# A nanobody against a bacterial cyclic nucleotide-binding domain protein

The starting design is a nanobody of 115 residues with no reliably predicted position on its target, a bacterial protein containing a cyclic nucleotide-binding domain. All structures and changes in binding described here are computed, and none comes from an experiment.

Target sequence: MASTKAQLNSLKNVPLFSACSKRDLERVAKATDEITMTAGSIVIDQGDMGREAFIILKGEVTIKRNNRQIATLSDGDVVGELSLLDHGPRTASVTCATDCTLLVIDHRRFINVLDEVPSIAHKLMGSLAARIRIMDRTYTG

Starting nanobody: QLQLVESGGGLVQAGGSMRLSCAASRNIEGYVVGWHRQAPGKQRELVAKIYGDDPYYADSVKGRFTISRDNTKNTVYLQMNSLKVEDTAVYYCAAVLEGSSQTYWGQGTQVTVSS

A model of the two together, with the target as the first chain:
């Protein structure tokens, strides 16, 4: 489970980790497990309780909500991380559109990373605040 | 990973028009895409956003600005008419996907409205 240069480069491009040092990126990589999945495989099923988040190292996934495709994500994107924060059900399904290589992180390891590398927690909070302003149709200030 | 690039800013006289573009590196159909602006010394504020074909506008720009999207070009536009000096700011494009904590930002384009 040693980090690779390719893993570290991919993690560096994830916005949540953009302020991380190389040492911090190594901590993130060690908290993950690398898996491969073939095209057509279901990574996340809508309605399931979320236990893990996934970072896409290589490949494309499709995001579907209520059987309607709403997005395509690829290298450097993260899926499933909100369920780790609020312990809520998955709001969409994620299916590999191609063969994919993913890093997997469970809830406990994710929280430990936030505790060990506070810059990630700060980035996450900023991203969530911006998301609230963008998603809230009636937001006034 | 999604990249956003704004263009179309520049200098314009009050009462004039300008169109900003936000080009995405991939399909953004499922994203909520918004334009924000920040004038010197002021907080960044949401100007307009669009999800699907459903736009929203801040009160200060209603009737003057129109947001639209062209999914074949992965681009969101902000048409700005009847520009006022108060519209002077750096304009930023942002995108979010439902169920994701990540917000993607462009680097901004300057709009300057002269009297």
């Amino acid at each position: 489970m040693a980090s690779t240069k390719a893993q570290l480069n991919s993690l560096k491009n994830v916005p949540l980790f953009s302020a991380c040092s190389k040492r911090d990126l190594e901590r993130v990589a060690k908290a993950t497990d690398e898996i491969t999945m073939t095209a057509g495989s279901i990574v996340i099923d809508q309605g399931d309780m979320g236990r893990e988040a996934f970072i896409i190292l290589k490949g494309e996934v499709t995001i579907k909500r209520n059987n309607r495709q709403i997005a395509t994500l690829s290298d450097g994107d993260v899926v499933g991380e909100l369920s780790l924060l609020d312990h809520g059900p998955r709001t969409a399904s994620v299916t590999c559109a191609t063969d994919c290589t993913l890093l997997v992180i469970d809830h406990r390891r994710f929280i430990n990373v936030l505790d060990e590398v506070p810059s990630i927690a700060h980035k996450l909070m900023g991203s969530l605040a911006a998301r609230i302003r963008i998603m809230d149709r009636t937001y006034t200030g | 990973q999604l990249q956003l690039v704004e263009s179309g800013g520049g200098l314009v006289q009050a009462g004039g028009s300008m169109r900003l573009s936000c080009a995405a590196s991939r399909n953004i159909e499922g994203y909520v895409v918004g334009w924000h602006r920040q004038a010197p010394g002021k907080q960044r504020e949401l100007v307009a956003k669009i999800y699907g074909d459903d736009p929203y506008y801040a009160d200060s720009v209603k009737g003057r600005f129109t947001i639209s999207r062209d999914n074949t070009k992965n681009t969101v536009y902000l048409q700005m008419n009847s520009l006022k000096v108060e519209d002077t700011a750096v304009y930023y494009c942002a995108a979010v996907l439902e169920g994701s904590s990540q917000t993607y930002w462009g680097q901004g384009t300057q709009v300057t409205v002269s009297s």

Residues are numbered sequentially along each chain, without an antibody numbering scheme. Each design is made from the best one so far, called the template.

## CDR3 and its partner loops

The first design combines G30M in CDR1 with E98F in CDR3, where neither original residue has contacts that can be trusted. The predicted effect is negative, and the starting sequence remains the template. The binder still has no dependable position, so contacts cannot explain the result.

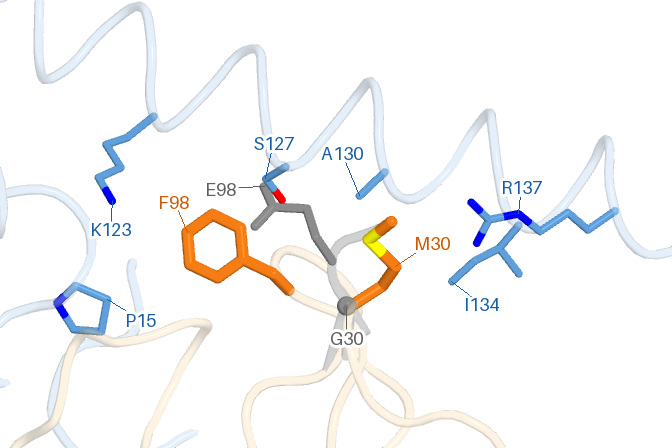
G30M and E98F near target Pro15, Ser127 and Ile134, with the old binder laid onto the new pose, old side chains gray, new ones orange and target residues blue. The close-ups each come from a single predicted structure, whose polar contacts are dashed; the description keeps to bonds found in a majority of the models.

G99F replaces a CDR3 glycine, likewise without assignable contacts. Predicted binding is improved, and this design becomes the template. The nanobody now takes up a defined position, with its Phe99 against target Ile63 and Ala92. The ring probably anchors the loop in a hydrophobic pocket, and removing a glycine may also limit the loop's flexibility.

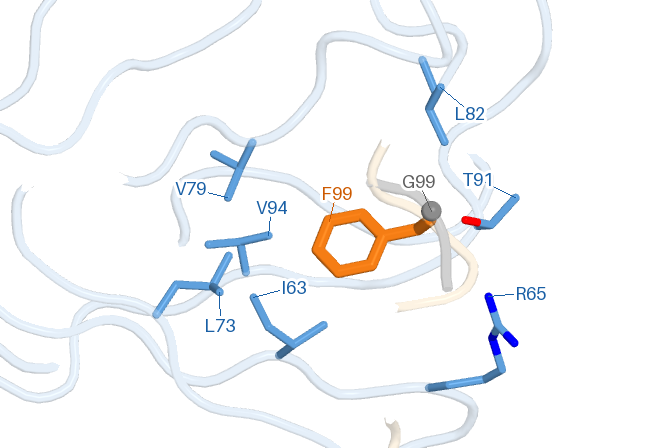
G99F among target Ile63, Val79, Leu82 and Val94.

Next come Y56D, E98D and Q102H. In the template, Tyr56 rests on target Arg137 and Gln102 on target Pro15, while Glu98 forms a salt bridge with target Arg65 and hydrogen-bonds through its backbone to target Arg131. The design comes out ahead in the prediction, and all three replacements are kept.

Asp98 preserves both polar links and adds contact with target Met135. His102 stays on target Pro15, Asp56 only grazes target Arg137, and Phe99 now reaches target Val94. The shorter acid may seat CDR3 better, though this design cannot separate the three contributions.

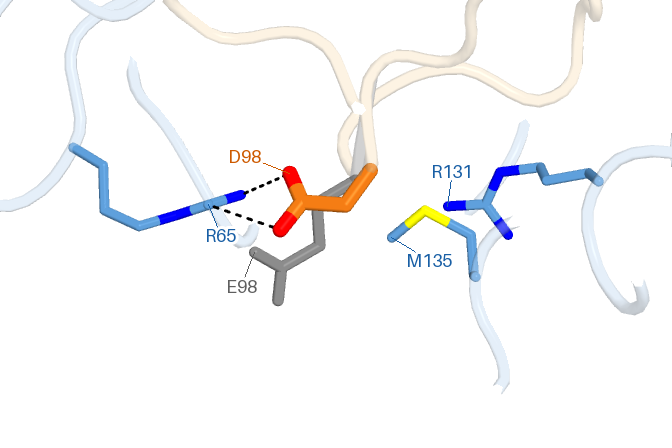
E98D beside target Arg65, Arg131 and Met135.

D98S, F99Y and S101I alter that acid, the pocket ring and a serine that hydrogen-bonds to target Glu81 and Ser127. Predicted binding is sharply reduced, and the template stands. No reliable placement remains. Losing a salt bridge, putting a hydroxyl into a nonpolar pocket and removing another from beside target Glu81 are all plausible causes.

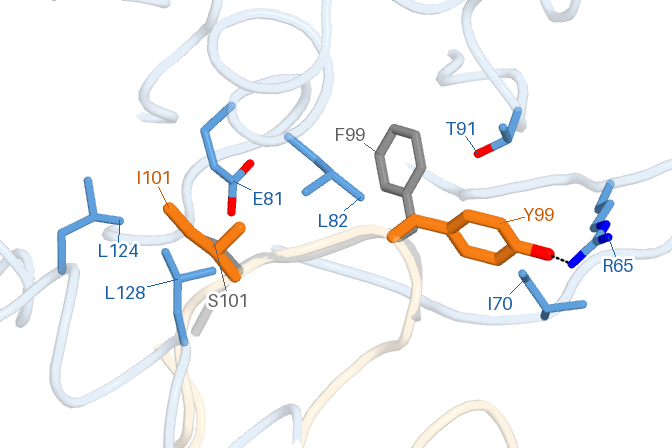
F99Y and S101I with target Arg65, Glu81, Leu82 and Leu128.

## The flanks of the CDR3 site

D54W and L97W put tryptophans in place of Asp54, which pairs with target Arg137, and Leu97, which lies against target Ala71. The predicted effect is strongly negative, and neither is kept. The nanobody loses its defined position, perhaps because the large rings cannot be accommodated.

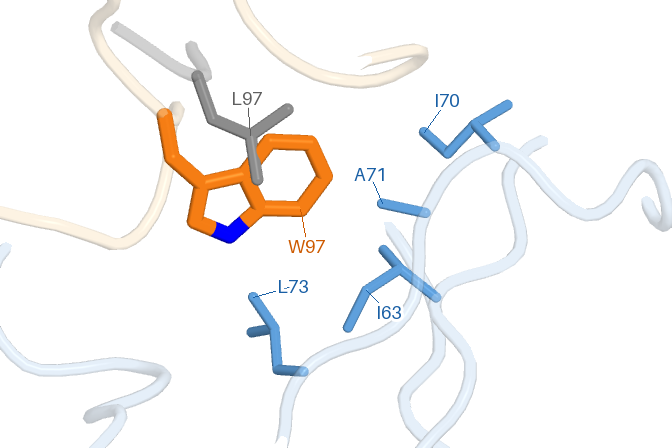
L97W near target Ile63, Ile70, Ala71 and Leu73.

V32Y enlarges a CDR1 residue that touches target Ile134 and Met135. Predicted binding is essentially unchanged, so the template keeps valine. Tyr32 contacts only Met135 of that pair, while binder Lys49 picks up Ile134, which suggests an even exchange of packing.

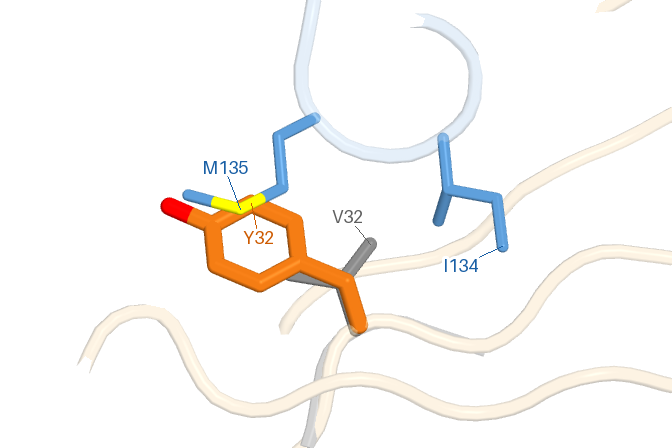
V32Y beside target Ile134 and Met135.

Another design carries K49L, D56T and H102Y. Binder Lys49 hydrogen-bonds to the target backbone at Ile134 and Asp136, Asp56 brushes target Arg137, and His102 meets target Pro15. This design falls far behind in the prediction and is set aside. Its placement is uncertain. Leucine cannot donate the lysine's hydrogen bonds, a likely cost, although the other replacements may contribute.

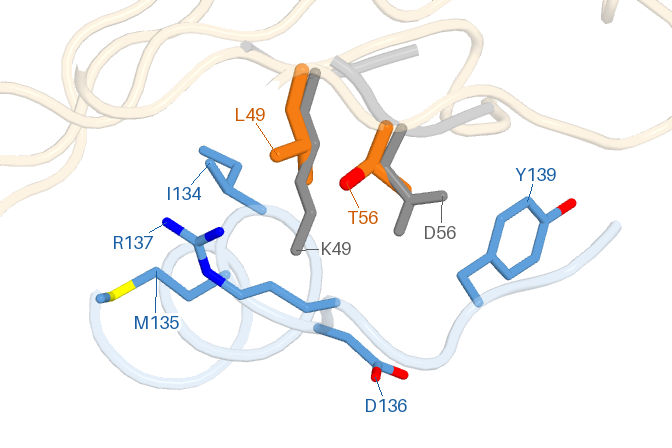
K49L and D56T with target Ile134, Asp136, Arg137 and Tyr139.

## CDR3 around target Arg65 and Arg131

D98E, S100T and H102G lengthen the acid paired with target Arg65, branch a serine whose backbone bonds to target Arg131, and remove the ring on target Pro15. Predicted binding is reduced, leaving the template as it is. The links to both arginines survive, but Gly102 leaves the proline, and Phe99 shifts from target Ile63, Val79 and Val94 toward Arg65 and Ile70. Either loss of packing could account for the decline.

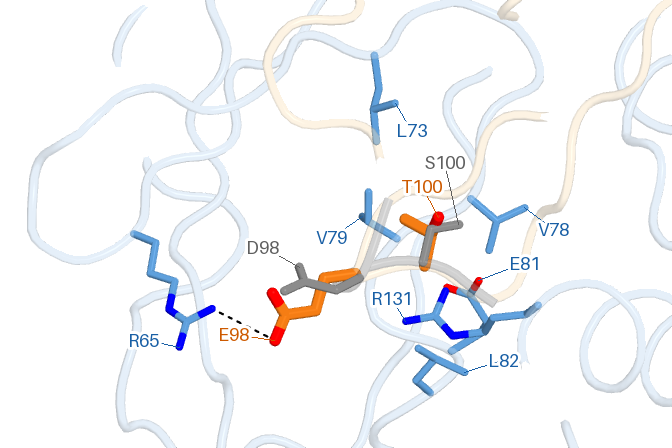
D98E and S100T near target Arg65, Val79, Glu81 and Arg131.

Y57Q, V96W and D98F are made together. Binder Tyr57 scarcely reaches target Thr140, Val96 nestles against target Arg131, Ile134 and Met135, and Asp98 holds its salt bridge. The predicted effect is negative by a wide margin, and none is retained. With no trustworthy complex to inspect, crowding at binder position 96 and loss of the charge pair are reasonable guesses.

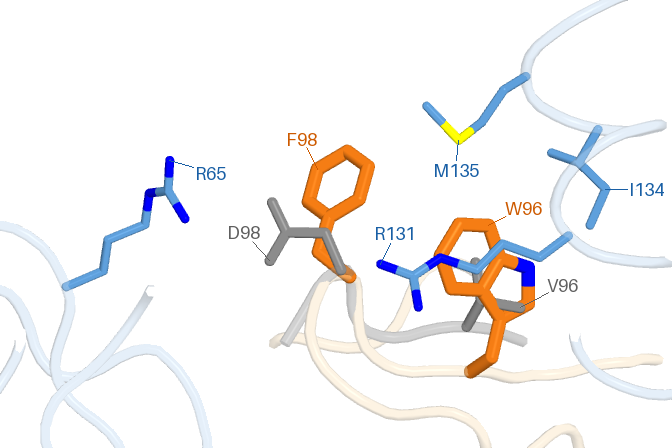
V96W and D98F with target Arg65, Arg131, Ile134 and Met135.

V32Y and S100T now appear as a pair, replacing the valine on target Ile134 and Met135 and the serine bonded to target Arg131. The design comes out ahead in the prediction and becomes the template. Tyr32 lies on target Met135 and Thr100 keeps the backbone bond. Binder Lys49 gains a hydrogen bond to the backbone of target Arg133, and Phe99 adds target Thr91.

Since V32Y alone makes little difference on the same template, the gain appears to require Thr100, by itself or with the tyrosine. Its branched side chain may steady the loop.

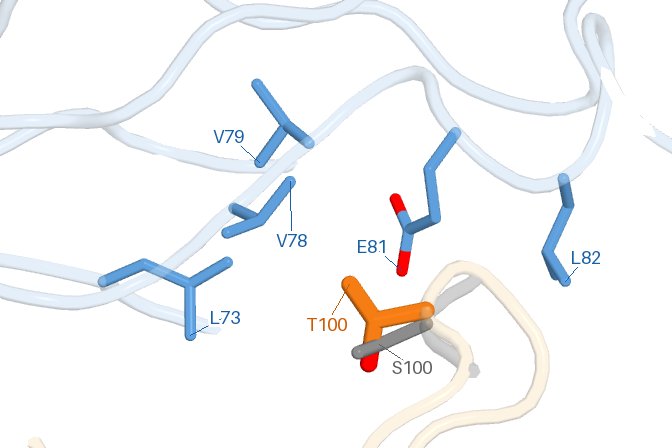
S100T near target Leu73, Val78, Val79, Glu81 and Leu82.

D98E on its own adds one methylene to the acid that contacts target Arg65, Arg131 and Met135. Predicted binding is reduced, so aspartate stays. Glu98 keeps all these partners, but Phe99 gives up target Val79, Thr91 and Val94 for Ile70. The similar shift in the earlier D98E design suggests that the longer acid maintains its salt bridge at the expense of the neighboring ring's fit.

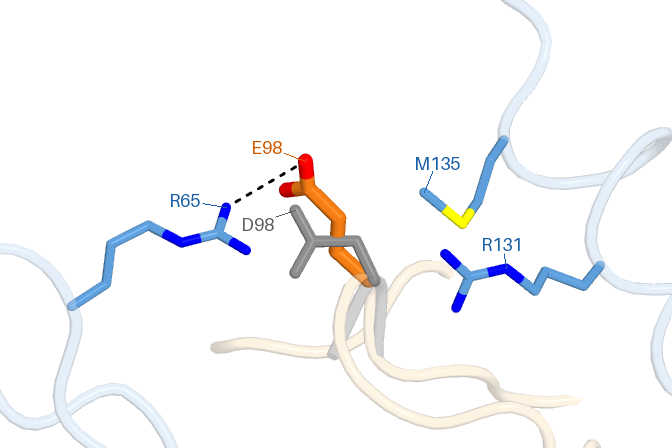
D98E beside target Arg65, Arg131 and Met135.

## The target's helix face and the strand at Ile70

S101T and T103V modify two hydroxyl-bearing binder residues. Ser101 bonds to target Glu81 and Ser127 and touches Leu82 and Leu128, while Thr103 bonds to target Ser127 and rests on Ala130. The predicted effect is positive, and both enter the template.

Thr101 retains the bonds to target Glu81 and also reaches Leu124, and Val103 lies against target Ala130 and Arg131. The bonds to target Ser127 drop out of this model, as does the salt bridge from binder Asp54 to target Arg137. Added nonpolar contact may outweigh those losses, though neither replacement can be credited separately.

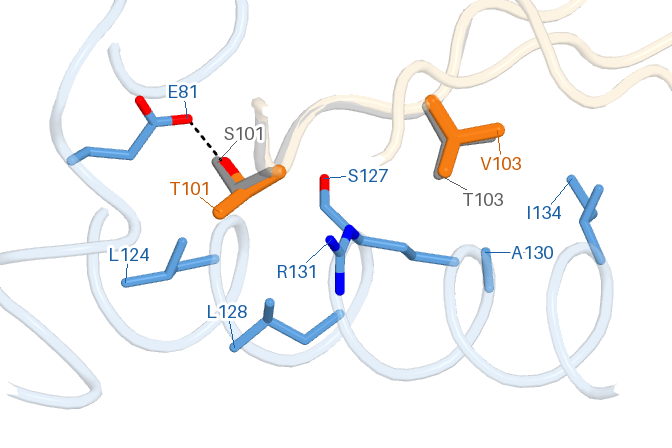
S101T and T103V with target Glu81, Leu124, Ser127, Ala130 and Arg131.

G30A and L97I change a glycine that skims target Ile70 and a leucine that touches target Ala71. Predicted binding is improved, and both are carried forward. Ala30 and Ile97 each settle against target Ile70, so the gain probably reflects better coverage of this hydrophobic side chain.

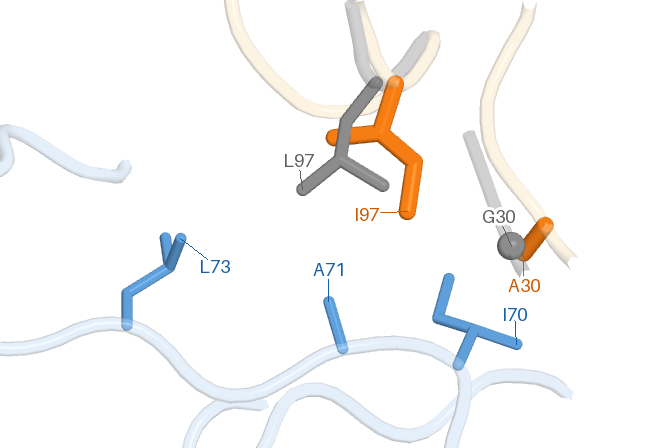
G30A and L97I near target Ile70, Ala71 and Leu73.

## CDR1 and CDR2 along the target's C-terminal segment

Y32V and D56Y restore two starting residues. In the template, Tyr32 sits on target Met135, and Asp56 makes glancing contact with target Arg137, Thr138 and Tyr139. The design comes out behind in the prediction and is dropped. Val32 touches target Ile134 in place of Met135, and Tyr56 meets target Thr140. Given the earlier tie between valine and tyrosine at binder position 32, Tyr56 is a suspect, but the template has since changed.

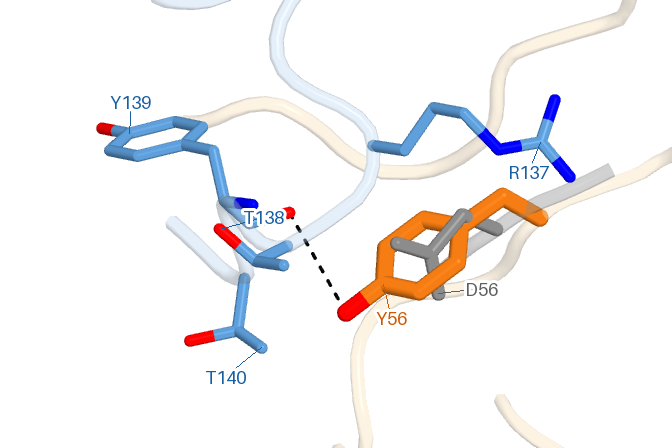
D56Y beside target Arg137, Thr138, Tyr139 and Thr140.

G34R and K49R introduce two arginines. Binder Gly34 lies just within reach of target Ile134, which Lys49 also touches while bonding to the target backbone at Arg133 and Asp136. Predicted binding is greatly reduced, and the template is retained.

Arg34 takes over the contacts with target Arg133 and Ile134, and binder His36 loses its hold on the latter. Arg49 bonds to the backbone of target Met135 but lies close to target Arg137. Crowding and repulsion between like charges probably outweigh the new hydrogen bonds.

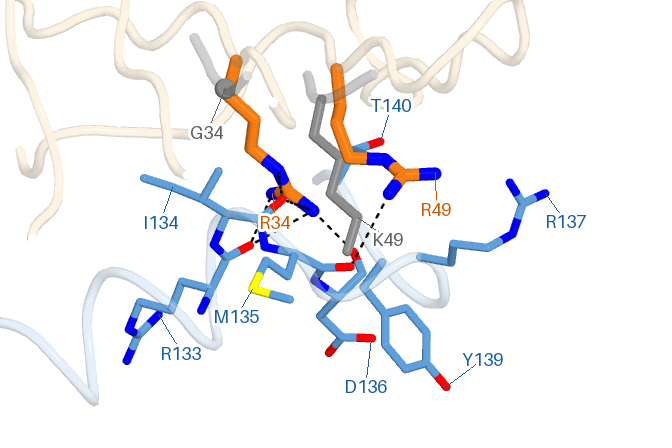
G34R and K49R with target Arg133, Ile134, Met135 and Arg137.

Y32W and G34A enlarge the ring on target Met135 and the glycine beside target Ile134. The predicted effect is about neutral, and neither is adopted. Trp32 spans both target residues and Ala34 touches the isoleucine, so the added contacts do not explain the lack of gain.

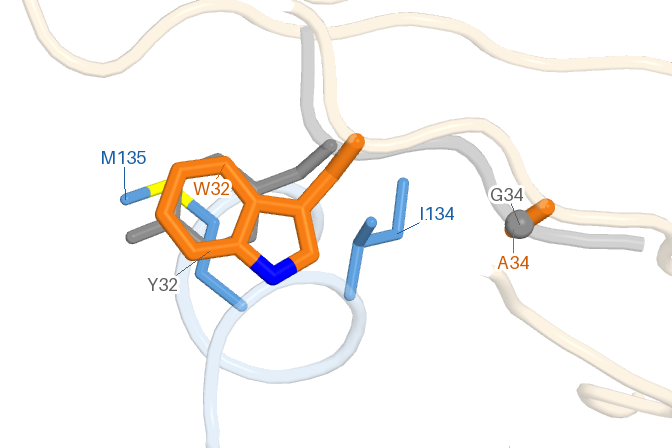
Y32W and G34A beside target Ile134 and Met135.

## The interface as a whole

The best design is the template produced by G30A and L97I. It comes out far ahead of the start in the prediction and has a confidently modelled interface. In all it carries G30A, V32Y, Y56D, L97I, E98D, G99F, S100T, S101T, Q102H and T103V.

Final nanobody: QLQLVESGGGLVQAGGSMRLSCAASRNIEAYYVGWHRQAPGKQRELVAKIYGDDPDYADSVKGRFTISRDNTKNTVYLQMNSLKVEDTAVYYCAAVIDFTTHVYWGQGTQVTVSS

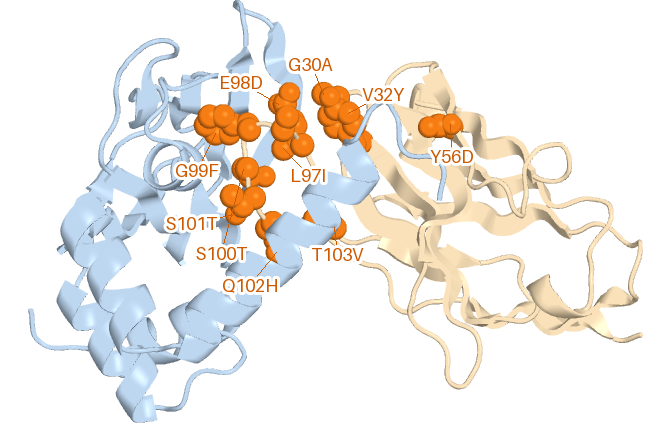
The whole final complex, with the target pale blue, the binder pale orange and side chains that differ from the start as orange spheres.

The predictions favor an interface carried by CDR3. Phenylalanine at binder position 99 fills the pocket formed by target Ile63, Val79, Ala92 and Val94. Beside it, aspartate at 98 pairs with target Arg65 and is preferred to glutamate. Threonines suit positions 100 and 101, the first bonding through its backbone to target Arg131 and the second offering a hydroxyl to target Glu81 amid leucines. Compact nonpolar residues fit at 96 and 103 against the target helix, and at 30 and 97 around target Ile70, while His102 covers target Pro15.

Along the target's C-terminal segment, the favored binder has lysine at 49 to bond to the backbone, a small residue at 34 and aspartate at 56. Position 32 is more tolerant, accepting tyrosine or tryptophan against target Met135.

The predictions argue against tryptophan at binder positions 96 and 97, removal of the acid at 98, and arginines at 34 and 49, near the target's own positive charges. These warnings come from combined replacements, so the share of each is uncertain. Once the phenylalanine anchor is present, the modelled gains come mostly from small adjustments in side-chain length and branching around it.